Designing a minibinder for a thioesterase family protein

A stretch of β-strand flanked by helices poses a mixed chemical problem. Its backbone offers hydrogen bonds, while its side chains put oily and charged groups close together, and a binder has to accommodate them all. The target here is a thioesterase family protein from a Bacillota bacterium, possibly a single domain of it. All structures and outcomes below are computed, and none comes from a laboratory measurement.

Target sequence: MQPRPHTDLKVGMCGEARITVREEDTANAYGAEGIYVYATPALVGLIESAAQEAVKGHLSEGWGTVGMEIKLKHLAPTPVGMQVVAKAVLQEIDGRRLVYSFEAFDEKEQIAVGVHQRYIVNMERFNQRAQCQPAGKGEEKGG

Starting minibinder, 93 residues: GDDEIRRIIRDNVDEDGNFRYPRPFPPYRDSDGNLVFESLFASGRRVRRDDDGEEEFDAVVTRNRLRIRRDDDRPIFEFEMRWRPFRIRVRRR

Here is the predicted structure of the unmutated complex.
Amino acid sequence: MQPRPHTDLKVGMCGEARITVREEDTANAYGAEGIYVYATPALVGLIESAAQEAVKGHLSEGWGTVGMEIKLKHLAPTPVGMQVVAKAVLQEIDGRRLVYSFEAFDEKEQIAVGVHQRYIVNMERFNQRAQCQPAGKGEEKGG
Amino acid sequence: GDDEIRRIIRDNVDEDGNFRYPRPFPPYRDSDGNLVFESLFASGRRVRRDDDGEEEFDAVVTRNRLRIRRDDDRPIFEFEMRWRPFRIRVRRR
């Protein structure tokens, strides 16, 4: 018996994720003391959430995706209190490897653009191994 | 390579079998003069201990690169991150 990882995944599926920037989402909170704008690592987390939303409901029960690579241009700073929206579009399906394009916007302008790769995994098996992932990235994203 | 990761694990694993190893590198300028920061993060945990002193770890190596370009007066942060999970065996000293 071999469960299938997905049922109806298609190129063009899209997802969004939103956040209002808080102090703990700033570069200061990520070690750049005194810099109180939205941190690039936190923005990566939002983009990963948007990519997960793009395929939500299209993976078999027990299966999910994990991030493997991101290439991002962070184009503009965003202050605490401002909303950011990330939008991801599934562009390529290569077996279990998924490639997304993404954009992100704050209330004033586009603040990010890039590409992101995720891998379809069995969550039970991956969670046994994923306990070794860096806590600051995997745990905070709810991944 | 793998021998470096084994050394990192042996030198950094705690009593609960977990390790974290951040390694920033000195910044440099690329061929276009852009400032570049790179770092490596290795982390993981022990998943098996054999009776003969061999231990097995689930590990993740994360590589980051940040390039700061300037476009007019605005910096553009070009960020790349790659996550590589793997399982590795380490002989305890």
């Amino acid at each position: 018996m071999q469960p299938r990882p997905h049922t109806d995944l298609k190129v063009g599926m899209c997802g969004e994720a939103r956040i209002t920037v808080r102090e703990e989402d700033t570069a200061n909170a990520y070690g750049a003391e005194g810099i109180y704008v939205y941190a690039t690592p936190a923005l990566v987390g939002l983009i990963e959430s948007a990519a997960q939303e793009a395929v939500k409901g299209h993976l078999s029960e027990g299966w999910g995706t994990v991030g493997m690579e991101i290439k991002l241009k962070h184009l503009a700073p965003t202050p605490v209190g401002m909303q950011v929206v990330a939008k991801a579009v599934l562009q390529e399906i290569d077996g279990r490897r998924l490639v997304y394009s993404f954009e992100a916007f704050d209330e004033k302008e586009q603040i990010a653009v890039g590409v992101h790769q995720r891998y379809i995994v069995n969550m039970e098996r991956f969670n046994q191994r994923a306990q070794c992932q860096p806590a600051g990235k995997g745990e905070e994203k709810g991944g | 390579g793998d021998d470096e990761i084994r050394r990192i694990i042996r030198d950094n694993v705690d009593e609960d079998g977990n390790f974290r190893y951040p390694r920033p590198f000195p910044p440099y300028r690329d061929s276009d003069g852009n400032l570049v920061f790179e770092s490596l993060f290795a982390s993981g945990r022990r998943v098996r201990r054999d009776d003969d002193g061999e231990e097995e770890f689930d590990a993740v190596v994360t590589r980051n690169r940040l390039r700061i370009r300037r476009d007019d007066d605005r910096p553009i942060f070009e960020f790349e991150m790659r996550w590589r999970p793997f399982r590795i065996r380490v002989r305890r000293r």

At the start, the binder's fifth strand lies along target residues G67 to L75, with binder F77, F79, M81 and W83 hydrogen-bonded backbone to backbone with target H74, L72, I70 and M68. Each step edits the incumbent, the best design so far. Edits always refer to binder residues.

What does T62L/W83R do? Binder T62, in the fourth strand, has no steady target contact, while W83 rests against target G67 and M68. Predicted binding is greatly improved, and this design becomes the incumbent. R83 keeps the backbone pairing and packing with M68 and adds a hydrogen bond to the G67 backbone. The binder shifts, its R74 bonding to the backbone of target L75 and its M81 reaching target E69. Arginine's long, polar-tipped side chain plausibly suits this spot, and L62 makes no lasting contact, but the two edits are not tested apart.

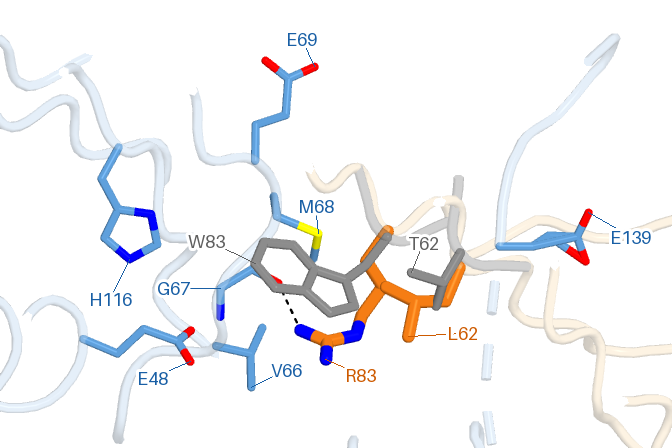
W83R and T62L near target G67, M68 and E69, with old side chains gray, new ones orange and target residues blue. Each close-up shows one of several predicted models, with close polar atoms joined by dashes; the description keeps to bonds found in a majority of the models.

How does V60A/R69K fare? Both sit in the fourth strand, where V60 touches target A130 and R69 lies near the like-charged target K73. The predicted effect is strongly negative, and the complex can no longer be modelled with confidence. Lysine keeps the positive charge, whereas alanine removes nonpolar bulk, so lost packing at 60 is a reasonable but untested guess.

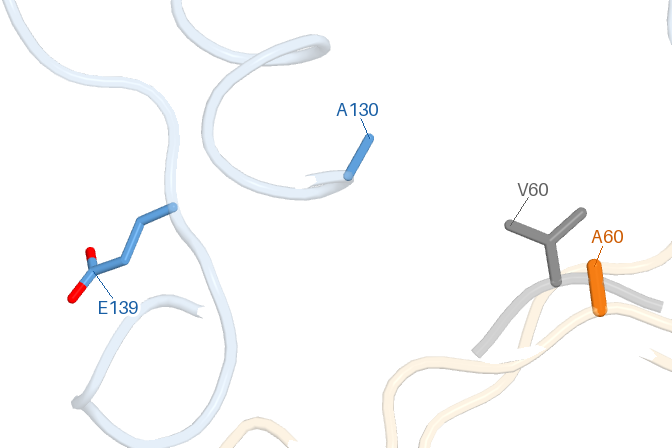
V60A with target A130 and E139.

What follows from M81R/R83Q? Binder M81 lies against target M68, E69 and I70, and R83 engages G67 and M68. The variant is a much poorer predicted binder. Both positions keep their backbone pairing, and R81 forms a salt bridge with target E48, but their packing and the G67 bond disappear. As the binder shifts, its R45 and R74 also lose bonds to the target backbone. The new charge pair apparently cannot repay these losses.

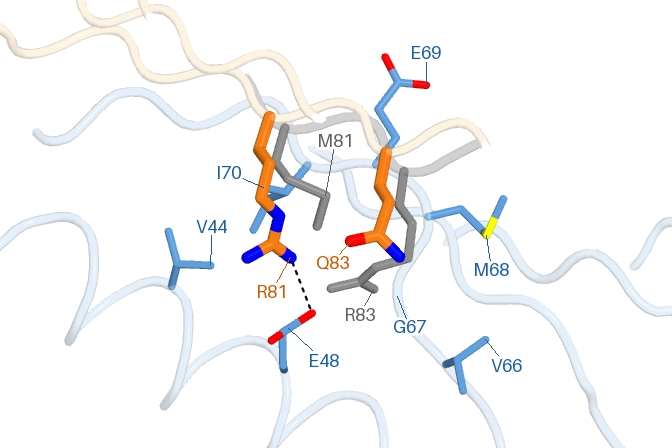
M81R and R83Q beside target E48, G67, M68 and I70.

What about R63K/P85R? Binder R63 has no regular partner on the target, and P85, further along the fifth strand, sits against target M68. Predicted affinity decreases sharply. R85 leaves M68 for target F126 and R129 and bonds to the R129 backbone, while K63 stays out of contact. Placing two positive charges together may be costly, and the shifted binder again loses the bonds from its R45 and R74.

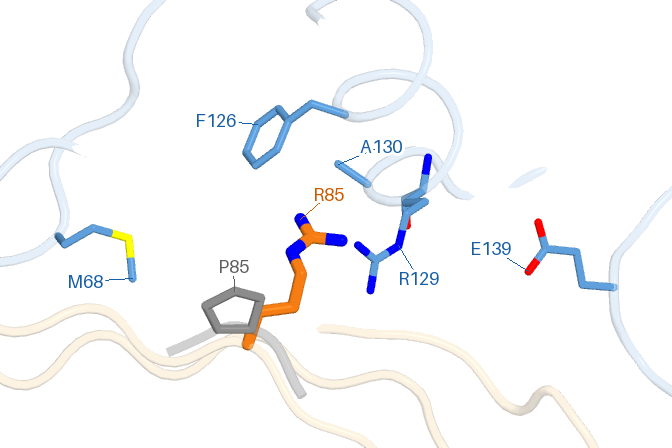
P85R among target M68, F126, R129 and A130.

Where does P22R/P75R lead? Binder P22, in the first strand, lacks a stable contact, and P75, in the fifth, only grazes target H74 and L75. The pair is predicted to strengthen binding and is carried forward. Neither arginine gains a contact, although the binder shifts and its R82 moves away from the like-charged target K71. Replacing proline restores a backbone NH and could help these strands form, but the contacts themselves explain little.

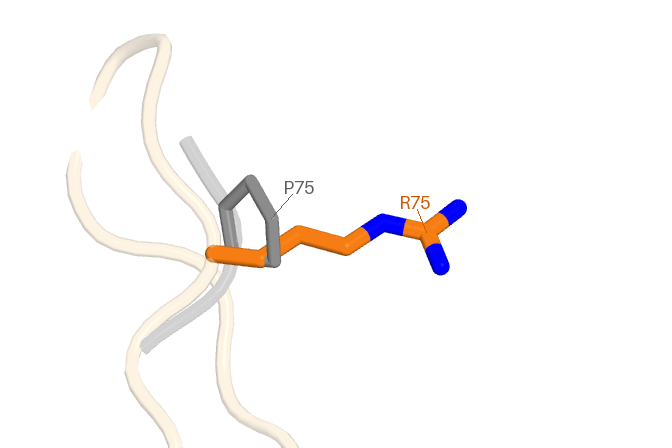
P75R, with no target residue near enough to draw.

How does the incumbent respond to R74H/R82Y? In the fifth strand, R74 now forms a salt bridge with target E109, and R82 leans on target E69. Predicted binding is reduced. H74 on the binder has no steady contact, while Y82 still lies against E69 in a shifted pose. Both edits remove positive charge near a target glutamate, which may account for the decline.

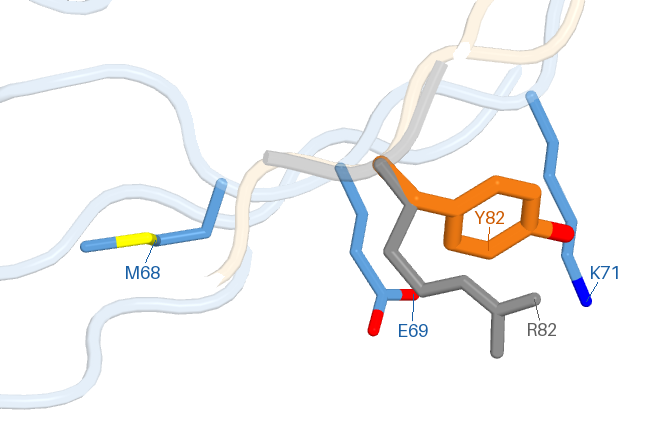
R82Y next to target M68, E69 and K71.

What is the effect of E80I/P85K? Binder E80 lies against target K71, and P85 touches both M68 and R129. The result is a far poorer predicted binder. I80 still meets K71 but offers it no opposite charge, and K85 gives up M68 while bringing a positive charge to R129. The binder shifts, its R82 returns toward K71, and its M81 loses M68 and E69. Poorer charge matching and looser packing probably both contribute.

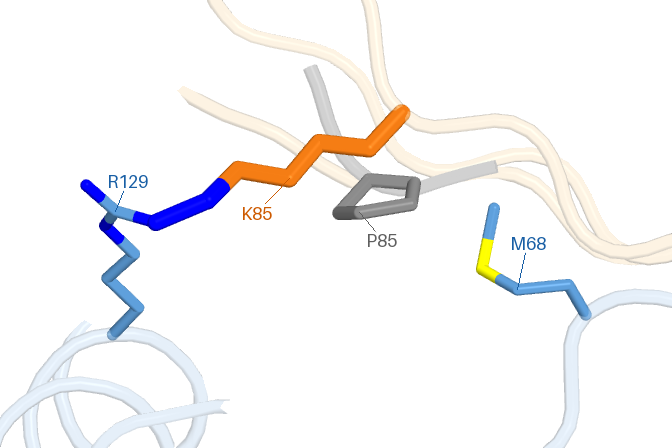
P85K with target M68 and R129.

What comes of P24E/L62T? Neither P24, in the binder's first strand, nor L62 has a lasting target contact, and the second edit restores the starting threonine. Predicted affinity increases, making this the new incumbent. Both positions remain out of contact, but the binder shifts and its S43 gains a hydrogen bond to the backbone of target A130. The benefit seems indirect, perhaps acting through the binder's fold. Since leucine 62 proves dispensable here, W83R looks the likelier source of the first step's gain.

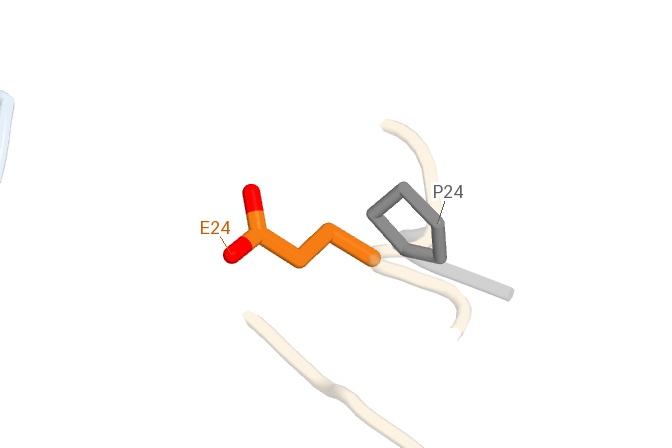
P24E, with no target residue within drawing range.

What happens with R83F/F86Y? Binder R83 bonds to target G67 and M68, and F86 makes a backbone hydrogen bond to target R129. Predicted binding is greatly reduced, with no reliable placement of the binder. Phenylalanine has no side-chain donor for the G67 backbone, which fits the poorer showing of the other designs lacking arginine at 83. The added hydroxyl at 86 could also play a part.

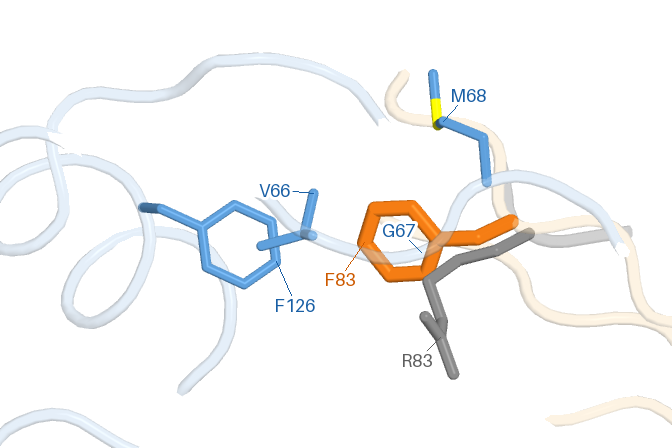
R83F near target V66, G67, M68 and F126.

And D16Q/R74K? Binder D16, in a loop, touches target G138, while R74 by now merely brushes target L75. Predicted binding is essentially unchanged, so the incumbent stays. Neither new residue holds a steady contact, suggesting that these peripheral touches are worth little in the current pose.

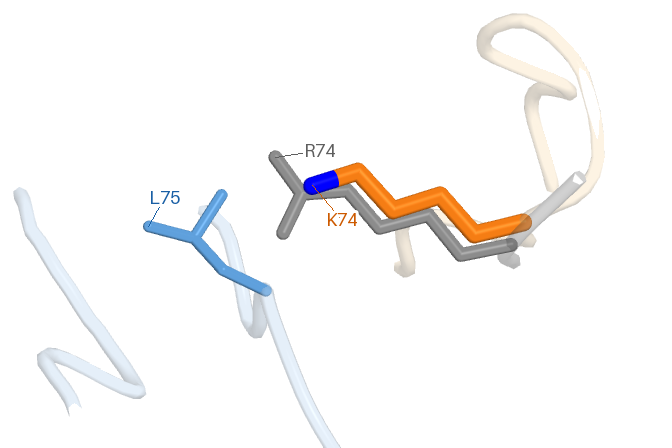
R74K beside target L75.

How does R74F/M81G turn out? Binder R74 is only lightly in touch with target L75, while M81 covers target M68, E69 and I70. The predicted effect is severely negative, and no trustworthy pose emerges. Glycine removes the whole side chain and favors strands poorly, making it the likelier cause, though an aromatic ring at 74 is not tested alone.

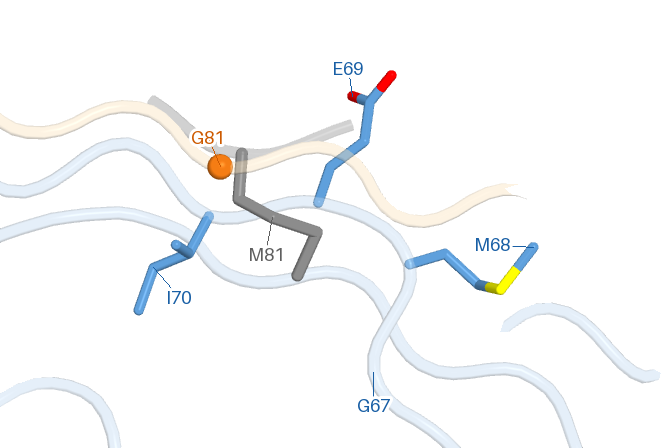
M81G along target G67, M68, E69 and I70.

What does M81R/P85N bring? Both old residues touch target M68, with M81 also on E69 and I70, and P85 on R129. Predicted affinity decreases steeply. R81 again pairs with target E48 at the expense of its packing, and N85 only skims target F126. In the shifted pose, binder S43 and V60 lose target A130. Asparagine is neutral, so charge repulsion cannot explain every result at 85; losing proline's fit against M68 is common to all its replacements.

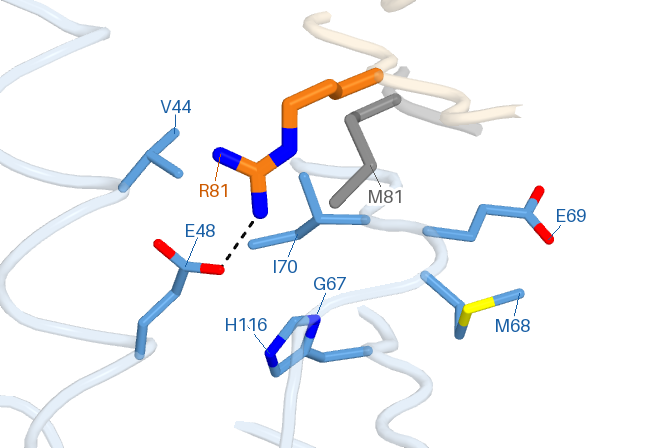
M81R with target V44, E48, M68 and I70.

What should we expect of R75F/M81I? Binder R75 grazes target H74 and L75, and M81 spans target M68 to I70. This pair is predicted to weaken binding substantially. F75 finds no steady partner. I81 keeps its backbone bond and packing with I70 but misses M68 and E69, and binder F79 loses I70. Being nonpolar may not suffice at 81, where methionine's unbranched, flexible reach seems to matter.

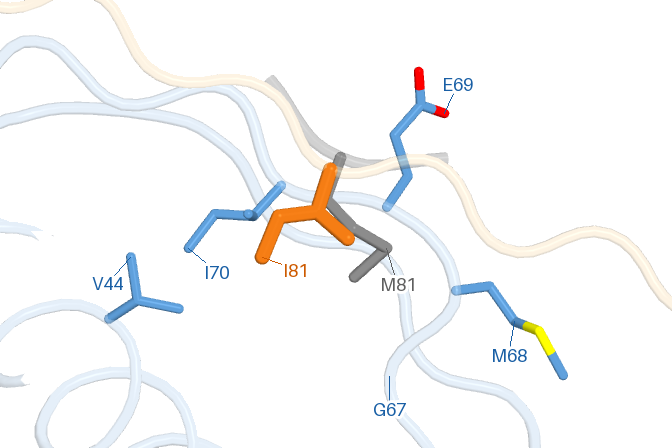
M81I near target V44, M68, E69 and I70.

What does I76Q/F79L change? Binder I76 rests on target L75, and the ring of F79 sits against target T40, V44 and I70. Predicted binding is much reduced, and the binder's position becomes uncertain. One edit makes a nonpolar contact polar and the other shrinks one, so either or both could loosen this part of the fifth strand.

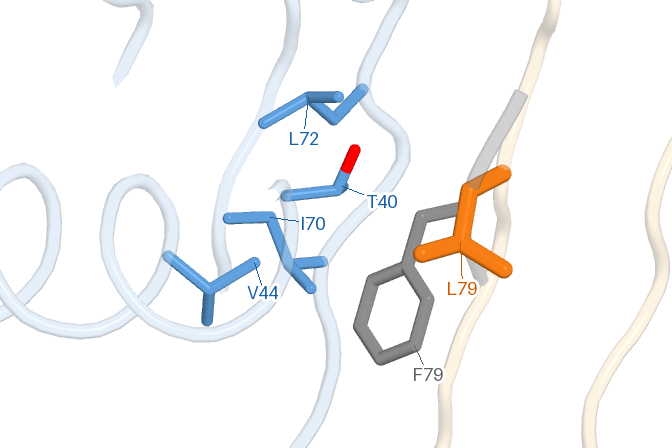
F79L among target T40, V44, I70 and L72.

How does E78W/R87D compare? Binder E78 lightly touches target L72 and K73, and R87 just reaches target R129. It gives a much poorer predicted binder. Yet W78 lies against K73, binder I76 and F77 gain packing on target K73 and H74, and D87 still grazes R129. These contacts do not explain the drop, though the loss of a negative charge near K73 might contribute.

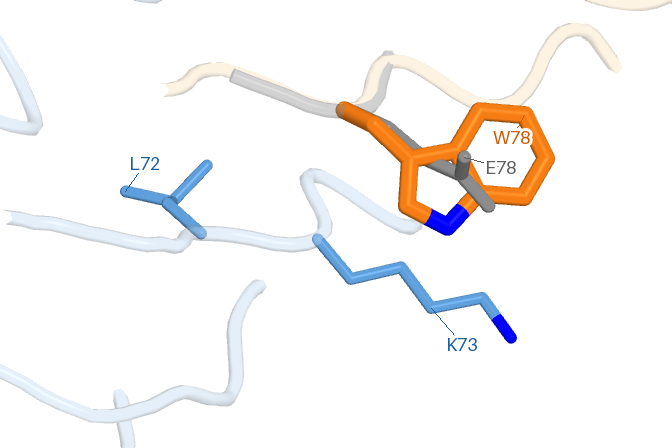
E78W beside target L72 and K73.

What results from D16I/F79L? Binder D16 touches target G138, and F79 contacts target T40, V44 and I70. The predicted effect is negative. I16 loses its contact, and L79 meets T40 and L72 but not V44 or I70. The binder shifts, loosening the hold of its M81 and R83. Losing the G138 contact was tolerated earlier, so the smaller side chain at 79 is the stronger suspect. The steeper fall with I76Q/F79L hints that I76 matters too.

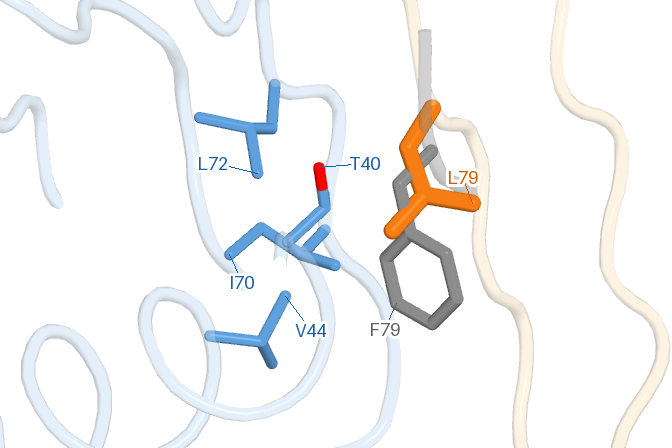
F79L with target T40, V44, I70 and L72.

The best design overall is the incumbent from the eighth step. It differs from the start by P22R/P24E/P75R/W83R and is a far better predicted binder, with a confidently modelled interface.

Final sequence: GDDEIRRIIRDNVDEDGNFRYRREFPPYRDSDGNLVFESLFASGRRVRRDDDGEEEFDAVVTRNRLRIRRDDDRRIFEFEMRRRPFRIRVRRR

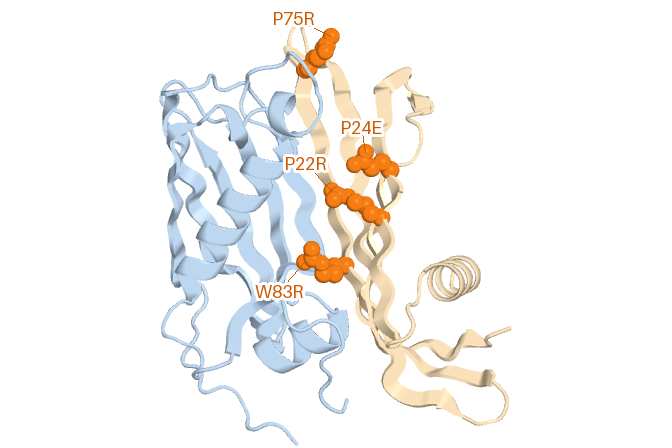
The final complex, with the target pale blue, the binder pale orange and side chains that differ from the start as orange spheres.

The predictions favor a binder strand paired with target M68, I70, L72 and H74, with the caution that every edit was tested alongside another. On that strand they favor a large aromatic at 79 for target T40, V44 and I70, a flexible methionine at 81 across M68 to I70, arginine at 83 to reach the G67 backbone, and proline at 85 against M68 and R129. Nonpolar side chains at binder 60 and 76, and glutamates at 78 and 80 near the target's lysines, also appear worth keeping. Replacing prolines outside the main contacts, at 22, 24 and 75, accompanies predicted gains.

The predictions disfavor shrinking the central nonpolar side chains, trading the packing at 81 for a salt bridge, and placing a positive charge at 85 beside target R129. They favor preserving the fit of the whole strand over adding contacts that disturb it.